Researcher: The site on this bacterial Rrf2 family transcriptional regulator is mostly helical, with acidic and basic side chains scattered among nonpolar ones. How can a nanobody cover the greasy patches while accommodating those charges?

Target: MFFLIIYVTLTVTINKIMSASTKLSTSVKALCYLATDSKPKNSTDIAKVTGINASKLRKLLSMLGKSGIVKSDSGMLGGFSLARKPSEIHLQEIYCAIEDRKAFYLNVNDDNLKENSSSKKINYFFLDLFSDIQVEIEKKMTDITLQSIIDNIK

Starting nanobody: QVQLVESGGGLVQAGDSLRVSCAGSGFIRSFEGVGWFRQAPGKEREFVASIFRDGEEYYADSVRGRFTISRDNAESMMYLQMNSLKPEDTAVYYCAAVPGLIISPLTARSVLYWGQGTQVTVSS

A model of the two together, with the target as the first chain:
Amino acid sequence: MFFLIIYVTLTVTINKIMSASTKLSTSVKALCYLATDSKPKNSTDIAKVTGINASKLRKLLSMLGKSGIVKSDSGMLGGFSLARKPSEIHLQEIYCAIEDRKAFYLNVNDDNLKENSSSKKINYFFLDLFSDIQVEIEKKMTDITLQSIIDNIK
Amino acid sequence: QVQLVESGGGLVQAGDSLRVSCAGSGFIRSFEGVGWFRQAPGKEREFVASIFRDGEEYYADSVRGRFTISRDNAESMMYLQMNSLKPEDTAVYYCAAVPGLIISPLTARSVLYWGQGTQVTVSS
């Protein structure tokens, strides 16, 4: 039972990390296209230019909008644009916008585990390890702006 | 670069209230999670409270019901209202930027960026 909890925790964490890298690169592609000029771009054009699946793109744009990274305008010339300058948009906030924060939440105070047991201590060791990895991921992403990514790919 | 500046610390009596503030540069509104840690003399830094962009709040058991965290993204400010203060609350209080995607409870090792700290002293 205790080793199954550890296994599920590790598997879920690894799968979320790999999924986040795909969503992140896809989101950055869309944002780089929005950054090419100040004109709003409709989702059909974004999908065509970037090669992103239209359904996936709509979900990503919705999440980026909720986080204040993109904005949408209604009307005949409406569409999507960046809500802030590329130099003010950090990779860490893009990453957090496209991930479900609650899906990463782990409750280490599980009442099913005995205090100070070897199994509980092993659980804390791995949760602490993956928390350290997550901190390093987000620290690195905080130092990277959308503008620096744009500059790097030119 | 991230800069977090605490203010509002001081000397108070047991049972009093005190509010500490954290000001960030224009960058703090970009953090998904922000919070407070404290360090009593001779002890390790410990988690106090955190608040996320969606408004979810988390508290250490030792302060739950007495402390309230809040956040004003428009002003790039975070606050900790500390009521019913005890001598055990005496510590340096640190503003912190924390990971947006938390795998485990926050510890001092979880912090992305630290503030400089503000002293809170509660006399008996």
């Amino acid at each position: 039972m205790f080793f199954l909890i550890i296994y599920v925790t590790l598997t879920v964490t690894i799968n979320k990390i790999m999924s986040a890298s795909t969503k992140l690169s896809t989101s950055v592609k869309a944002l780089c296209y929005l950054a090419t000029d100040s004109k709003p771009k409709n989702s059909t054009d974004i999908a065509k230019v970037t090669g992103i699946n239209a359904s996936k793109l709509r979900k990503l744009l919705s999440m980026l909008g909720k986080s204040g990274i993109v904005k949408s305008d209604s009307g005949m010339l409406g569409g999507f644009s960046l809500a802030r300058k590329p130099s003010e948009i950090h990779l860490q906030e893009i990453y957090c916008a496209i991930e479900d924060r609650k899906a990463f939440y782990l409750n280490v105070n599980d009442d099913n585990l005995k205090e100070n047991s070897s199994s509980k201590k092993i659980n804390y060791f791995f949760l602490d390890l993956f928390s350290d990895i997550q901190v390093e991921i987000e620290k690195k992403m905080t130092d990277i702006t959308l503008q620096s990514i744009i500059d790097n790919i030119k | 670069q991230v800069q977090l500046v605490e203010s509002g610390g001081g000397l108070v009596q047991a049972g009093d209230s005190l509010r500490v503030s954290c000001a960030g540069s224009g960058f703090i509104r970009s953090f998904e999670g922000v919070g407070w840690f404290r360090q009593a003399p001779g002890k390790e830094r410990e988690f106090v409270a955190s608040i996320f962009r969606d408004g979810e709040e988390y508290y250490a058991d030792s302060v739950r019901g007495r402390f309230t965290i809040s956040r004003d993204n428009a002003e790039s400010m975070m606050y900790l209202q500390m009521n019913s203060l005890k001598p055990e609350d005496t510590a340096v209080y640190y503003c912190a930027a924390v990971p947006g995607l938390i795998i485990s409870p926050l510890t001092a090792r979880s912090v992305l960026y630290w503030g400089q700290g503000t002293q809170v002293t509660v006399s008996s």

Modeller: All structures and outcomes here are computational predictions, not measurements. Numbering is sequential along each chain, with no antibody scheme.

Initially, the binder's CDR1 lies against target His90, Glu93 and Thr142, while CDR2 surrounds target Arg101. CDR3 reaches the target loop around Leu106 and the helix spanning Asp128 to Asp143.

Researcher: Are the binder mutations Pro105→Val and Leu112→Arg bad news for binding?

Modeller: Yes, the prediction is far worse, with no reliable binding position. Originally Pro105 rests on target Val108, and Leu112 on target Val135, Glu138 and Lys139. Arginine may suit that patch poorly, but either mutation could be responsible.

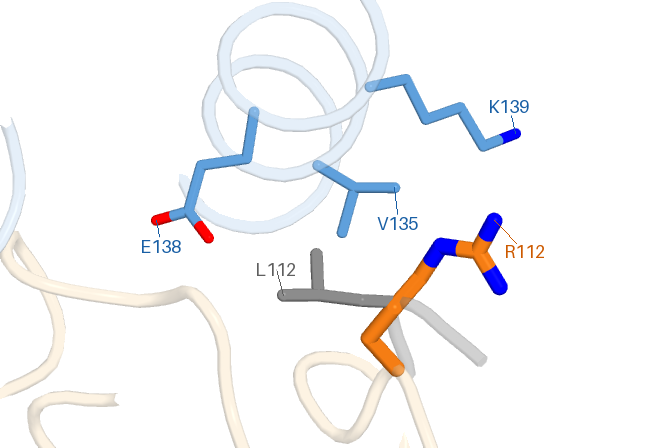
Leu112→Arg beside target Val135, Glu138 and Lys139, with the old side chain gray, the new one orange and target residues blue. Only one of the repeated predictions is pictured each time, with dashes for its possible hydrogen bonds; the text counts only contacts that most of the models share.

Researcher: Is Gly100→His with Tyr113→Glu better, worse or a tie?

Modeller: Worse, as modelled. His100 gains contacts, including target Tyr95 and Glu99, but binder Leu101 loses those same partners. Glu113 replaces a hydrogen bond to target Asp143 with a probably repulsive meeting of acids.

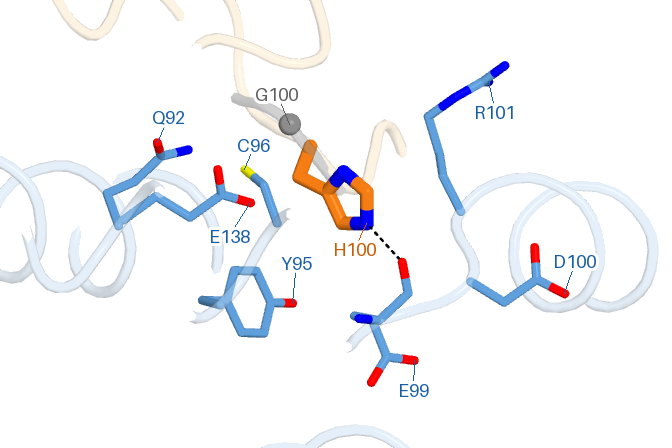
Gly100→His among target Tyr95, Cys96, Glu99 and Glu138.

Researcher: Suppose Ser30→Gly and Val111→Tyr are present. Is the binder poorer?

Modeller: Yes, far poorer in prediction, and it cannot be placed confidently. Glycine lacks the hydroxyl of Ser30, which hydrogen-bonds to target Glu93. Tyrosine may be too bulky where valine only grazes target Val135.

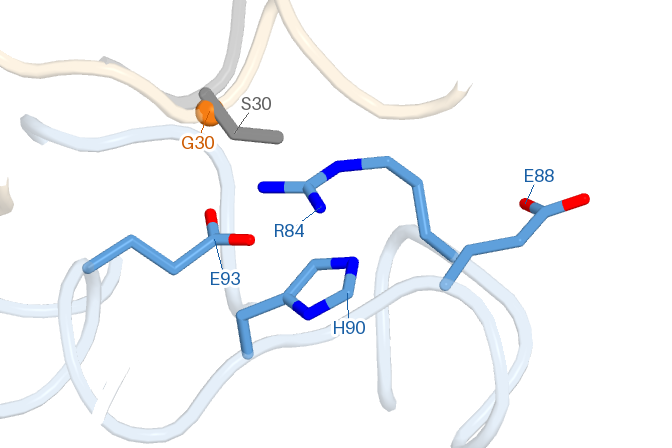
Ser30→Gly, overlaid on the earlier pose, near target His90 and Glu93.

Researcher: Do Phe27→Gln and Ile103→His hurt?

Modeller: Yes, predicted binding falls. Phe27 lies against target His90 and Thr142, whereas glutamine only brushes the histidine. Ile103 has a backbone hydrogen bond with target Leu106 and touches target Phe130 and Gln134; His103 engages target Arg101 and Tyr105 instead. Losing nonpolar contact plausibly costs more than this recovers.

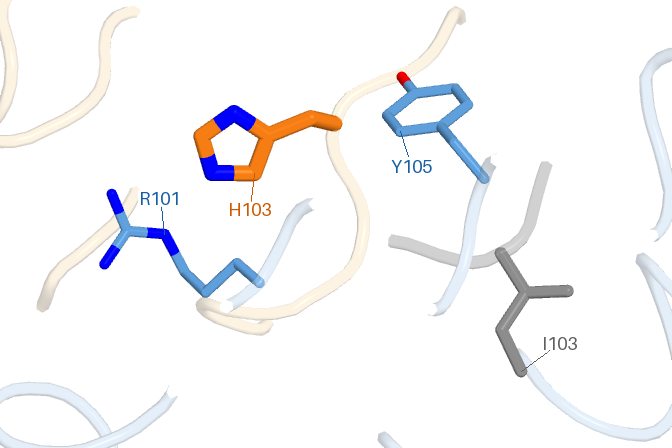
Ile103→His beside target Arg101 and Tyr105, with the old binder overlaid on the new pose.

Researcher: How would you tag Arg109→Ile with Leu112→Asn?

Modeller: Far worse, with no dependable computed complex. Isoleucine cannot keep Arg109's salt bridges to target Asp128 and Asp132, and asparagine offers a polar amide where leucine covers target Val135.

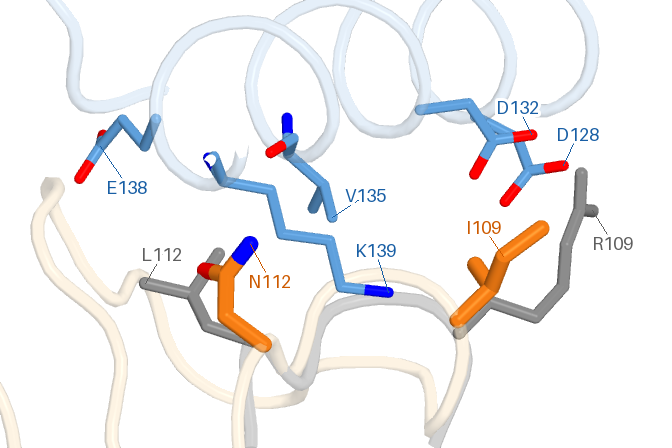
Leu112→Asn and Arg109→Ile, overlaid on the earlier pose, near target Asp128, Asp132 and Val135.

Researcher: Would Phe52→Arg and Pro99→Leu make a poorer binder?

Modeller: Yes, a far poorer one is predicted, its placement uncertain. Phe52 lies against target Arg101, so arginine there may be repelled. Pro99 only skims target Val135 and Glu138, and leucine's own effect cannot be separated.

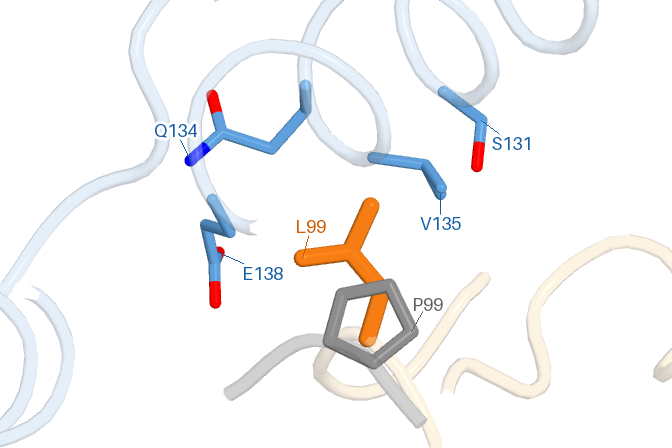
Pro99→Leu near target Gln134, Val135 and Glu138.

Researcher: Are Gly100→Pro and Leu112→Met bad news?

Modeller: Yes, very bad in prediction, with no convincing arrangement. Gly100's backbone hydrogen-bonds to target Glu138, and proline both lacks an amide hydrogen and restricts the loop. Methionine stays nonpolar, though it may fit target Val135 differently.

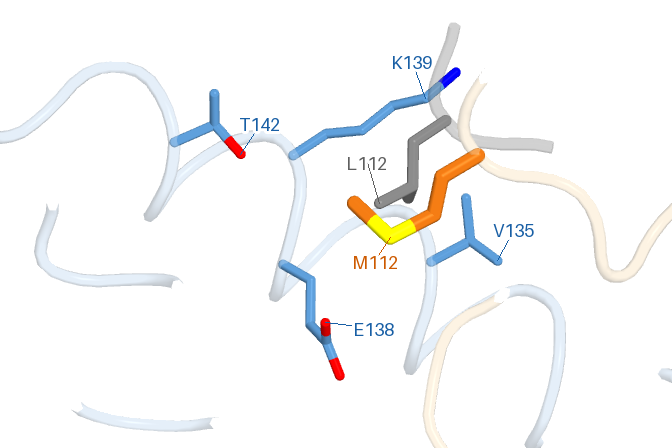
Leu112→Met beside target Val135, Glu138, Lys139 and Thr142.

Researcher: Better, worse or tied for Gly100→Leu with Leu112→Asp?

Modeller: Far worse, and the modelled binder has no clear seat. Leucine may crowd the space around Gly100, while aspartate would put negative charge where Leu112 meets target Glu138.

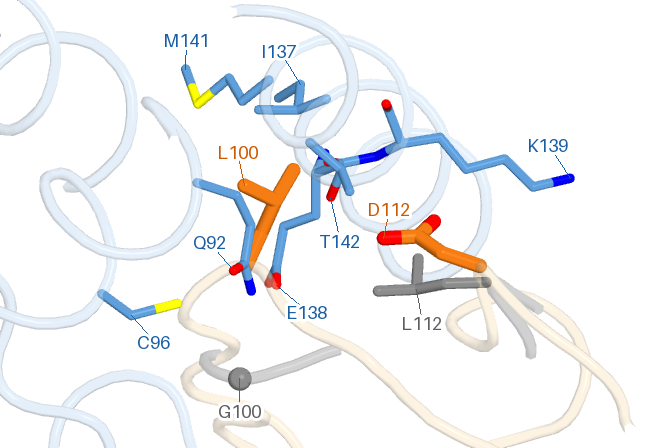
Gly100→Leu and Leu112→Asp, overlaid on the earlier pose, near target Cys96, Glu138 and Lys139.

Researcher: Suppose the binder carries Arg29→Phe and Leu101→Ala. Is it weaker?

Modeller: Yes, it is predicted to be weaker. Phe29 removes a positive charge near target Arg84 but finds no steady partner. Leu101 nestles among target Tyr95, Glu99, Arg101 and Phe104, whereas alanine touches just target Gln134, probably leaving that pocket underfilled.

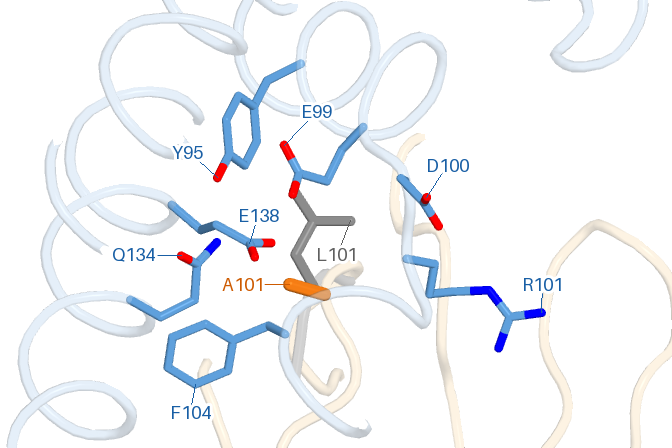
Leu101→Ala among target Tyr95, Glu99, Arg101, Phe104 and Gln134.

Researcher: Do Ser110→Val and Tyr113→Leu harm binding?

Modeller: Yes, severely in the prediction, which gives no trustworthy geometry. Leucine cannot reproduce the tyrosine side chain's hydrogen bonding to target Asp143. Valine adds branching where serine lightly meets target Ser131 and Val135.

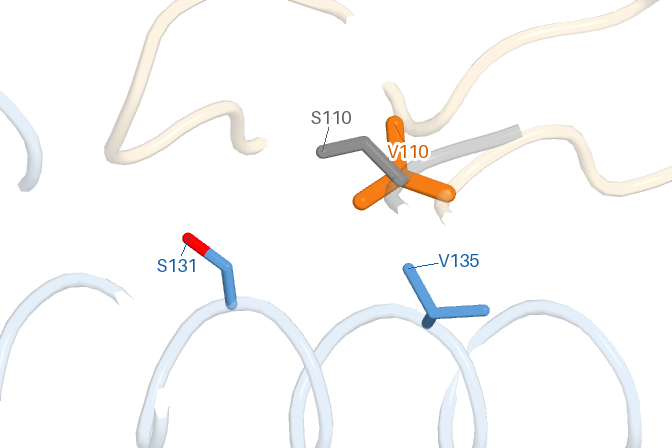
Ser110→Val beside target Ser131 and Val135.

Researcher: Which tag fits Arg53→Ile with Ser110→Tyr?

Modeller: Worse, as computed. Position 53 still only grazes target Ser67. Tyr110 gains a hydrogen bond to target Asp128 and leans on target Ser131 and Val135, but binder Ile103 loses target Leu106 and Phe130. A local gain may disturb the rest of CDR3.

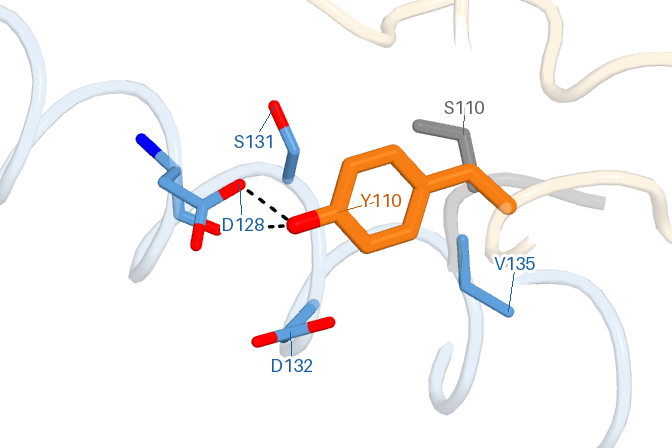
Ser110→Tyr near target Asp128, Ser131 and Val135.

Researcher: With Ser110→Met and Leu112→Gly, would binding be poorer?

Modeller: Yes, far poorer by prediction, with the docking unresolved. Glycine removes the side chain covering target Val135, and lengthening position 110 nearby apparently cannot compensate.

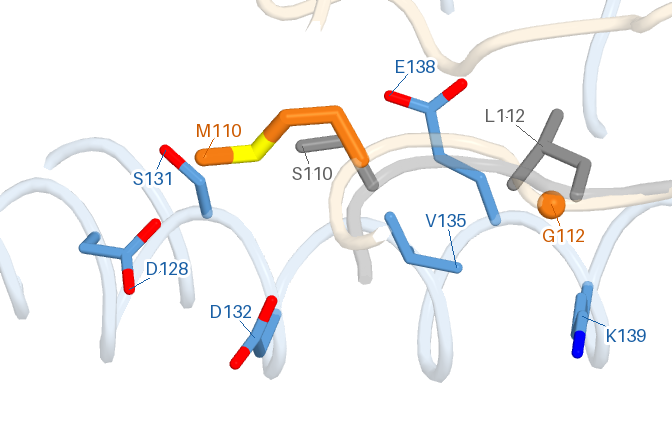
Leu112→Gly and Ser110→Met near target Ser131, Val135 and Lys139.

Researcher: Is Phe52→Ala with Glu56→Asp bad news?

Modeller: Yes, a large predicted loss, leaving no credible complex. Alanine removes the ring against target Arg101. Aspartate keeps the charge but may be too short for Glu56's salt bridges to target Arg101 and Lys102.

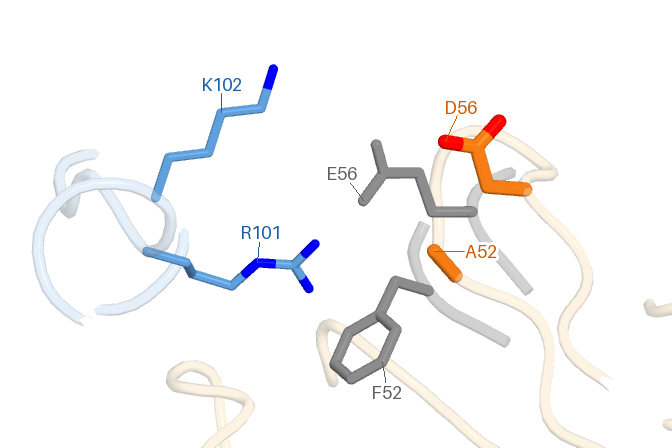
Glu56→Asp and Phe52→Ala beside target Arg101 and Lys102.

Researcher: Phe52→Arg with Ser110→Asn: better, worse or tied?

Modeller: Far worse in the model, which cannot position it reliably. Ser110 has little target contact to lose, so suspicion again falls on a positive charge facing target Arg101, though neither mutation is isolated.

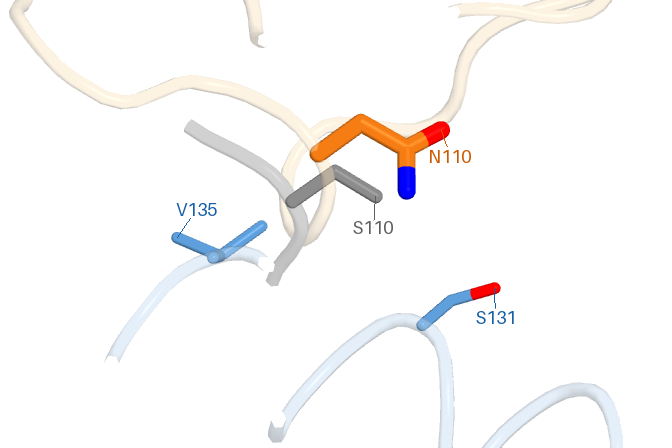
Ser110→Asn near target Ser131 and Val135.

Researcher: Would Glu56→Lys and Pro105→Gly weaken the binder?

Modeller: Yes, greatly, with no settled pose predicted, so the starting design remains the running best. Lysine reverses the charge paired with target Arg101 and Lys102. Glycine removes the ring touching target Val108 and may loosen CDR3.

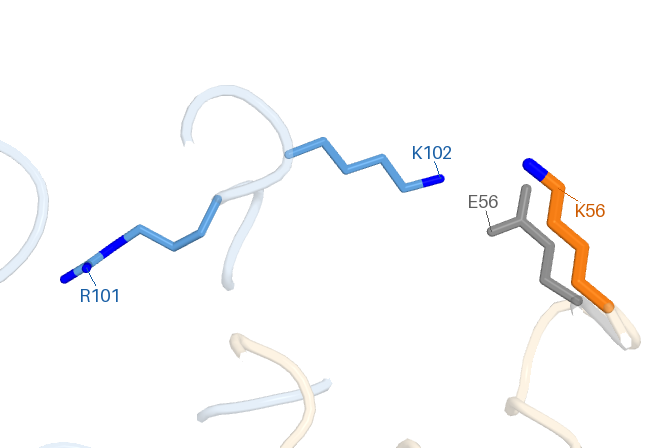
Glu56→Lys beside target Arg101 and Lys102.

Researcher: Are Ser30→Thr and Pro99→Ile bad news?

Modeller: No, good news in prediction, and this becomes the running best. Thr30 trades serine's hydrogen bond for packing against target His90 and Glu93. Ile99 settles onto target Gln134, Val135 and Glu138, a surface proline hardly reaches, and binder Leu112 gains a backbone hydrogen bond to target Lys139. Fuller packing may explain the gain. The similar leucine at 99 fares badly, but its companion, Phe52→Arg, could account for that.

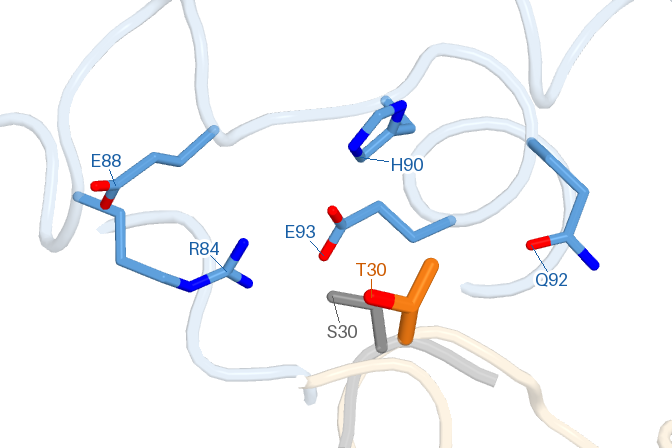
Ser30→Thr near target His90, Gln92 and Glu93.

Researcher: Added to that design, how would you tag Arg53→Lys with Ile102→Phe?

Modeller: Better, as predicted, and both join the running best. Lys53 hydrogen-bonds to the backbone of target Ser67, which arginine only brushes, although it sits near positive target Arg84. Phe102 merely skims target Arg101 and Phe104, whereas isoleucine rests against that arginine. Binder Glu32 also loses its salt bridge to target Arg101, so the contacts do not clearly explain the improvement.

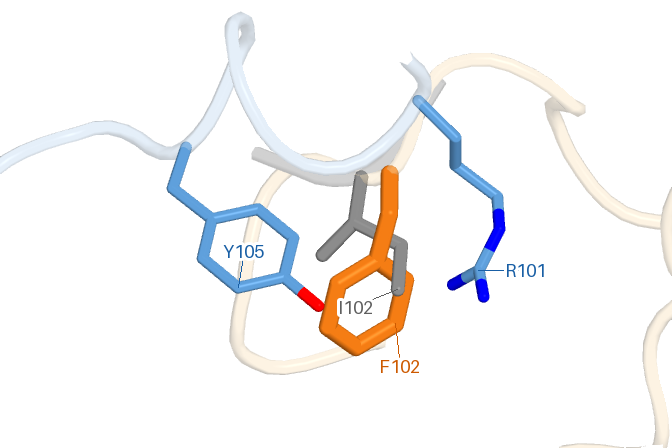
Ile102→Phe beside target Arg101 and Tyr105.

Researcher: Suppose Arg29→Glu and Leu101→Ser are added. Is the binder poorer?

Modeller: Yes, predicted binding is poorer than the running best's, so neither is kept. Glu29 forms no lasting pair with target Arg84. Ser101 hydrogen-bonds to target Gln134 and, through backbone, target Lys16, but gives up target Tyr95, Arg101 and Phe104. Binder Glu56 also loses its salt bridge to target Arg101. As with alanine, lost nonpolar bulk is a likely cause.

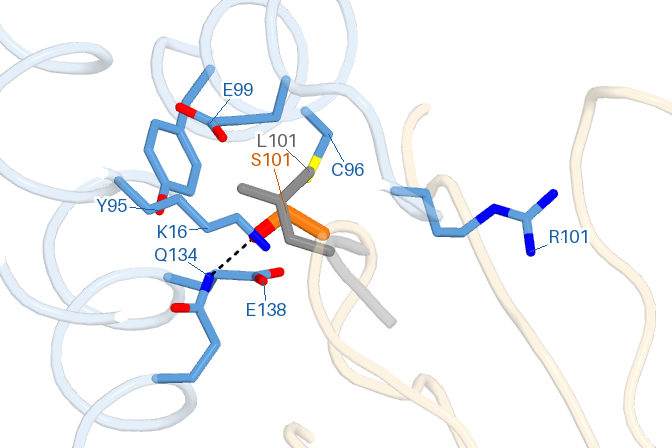
Leu101→Ser among target Lys16, Tyr95, Glu99 and Gln134.

Researcher: Which design is best overall?

Modeller: The one carrying Ser30→Thr, Arg53→Lys, Pro99→Ile and Ile102→Phe. It is predicted to be far better than the start, with moderate confidence in its interface.

Its sequence: QVQLVESGGGLVQAGDSLRVSCAGSGFIRTFEGVGWFRQAPGKEREFVASIFKDGEEYYADSVRGRFTISRDNAESMMYLQMNSLKPEDTAVYYCAAVIGLFISPLTARSVLYWGQGTQVTVSS

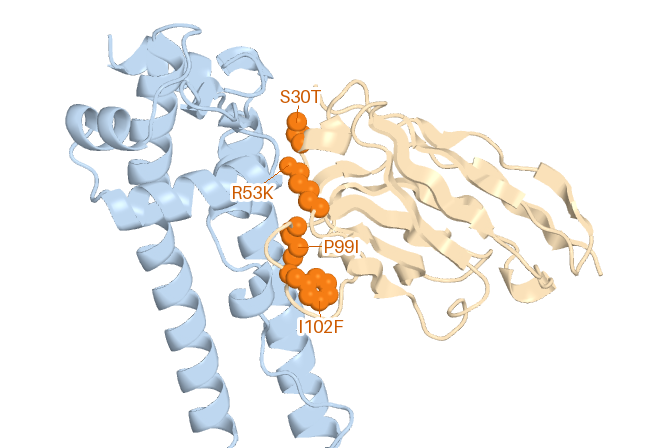
The final complex, with the target pale blue, the binder pale orange and side chains differing from the start as orange spheres.

Researcher: What does this target want from a binder?

Modeller: Every trial pairs mutations, so individual preferences are inferences. The predictions favor branched nonpolar side chains in CDR3: Ile99 and Leu112 against the target helix around Val135, and Leu101 beside target Tyr95 and Phe104. They favor keeping Gly100, Pro105 and Tyr113, and a small residue at 110.

Around that core, they favor matched charges: binder Asp54 and Glu56, supported by aromatic Phe52, at target Arg101, and binder Arg109 at target Asp128 and Asp132. Binder Phe27 and Thr30 cover target His90, and binder Lys53 reaches target Ser67.

They disfavor positive charge at binder positions 52 and 56, acids at 112 and 113, shrinking Leu101 or Leu112, and added bulk that gains contacts at its neighbors' expense.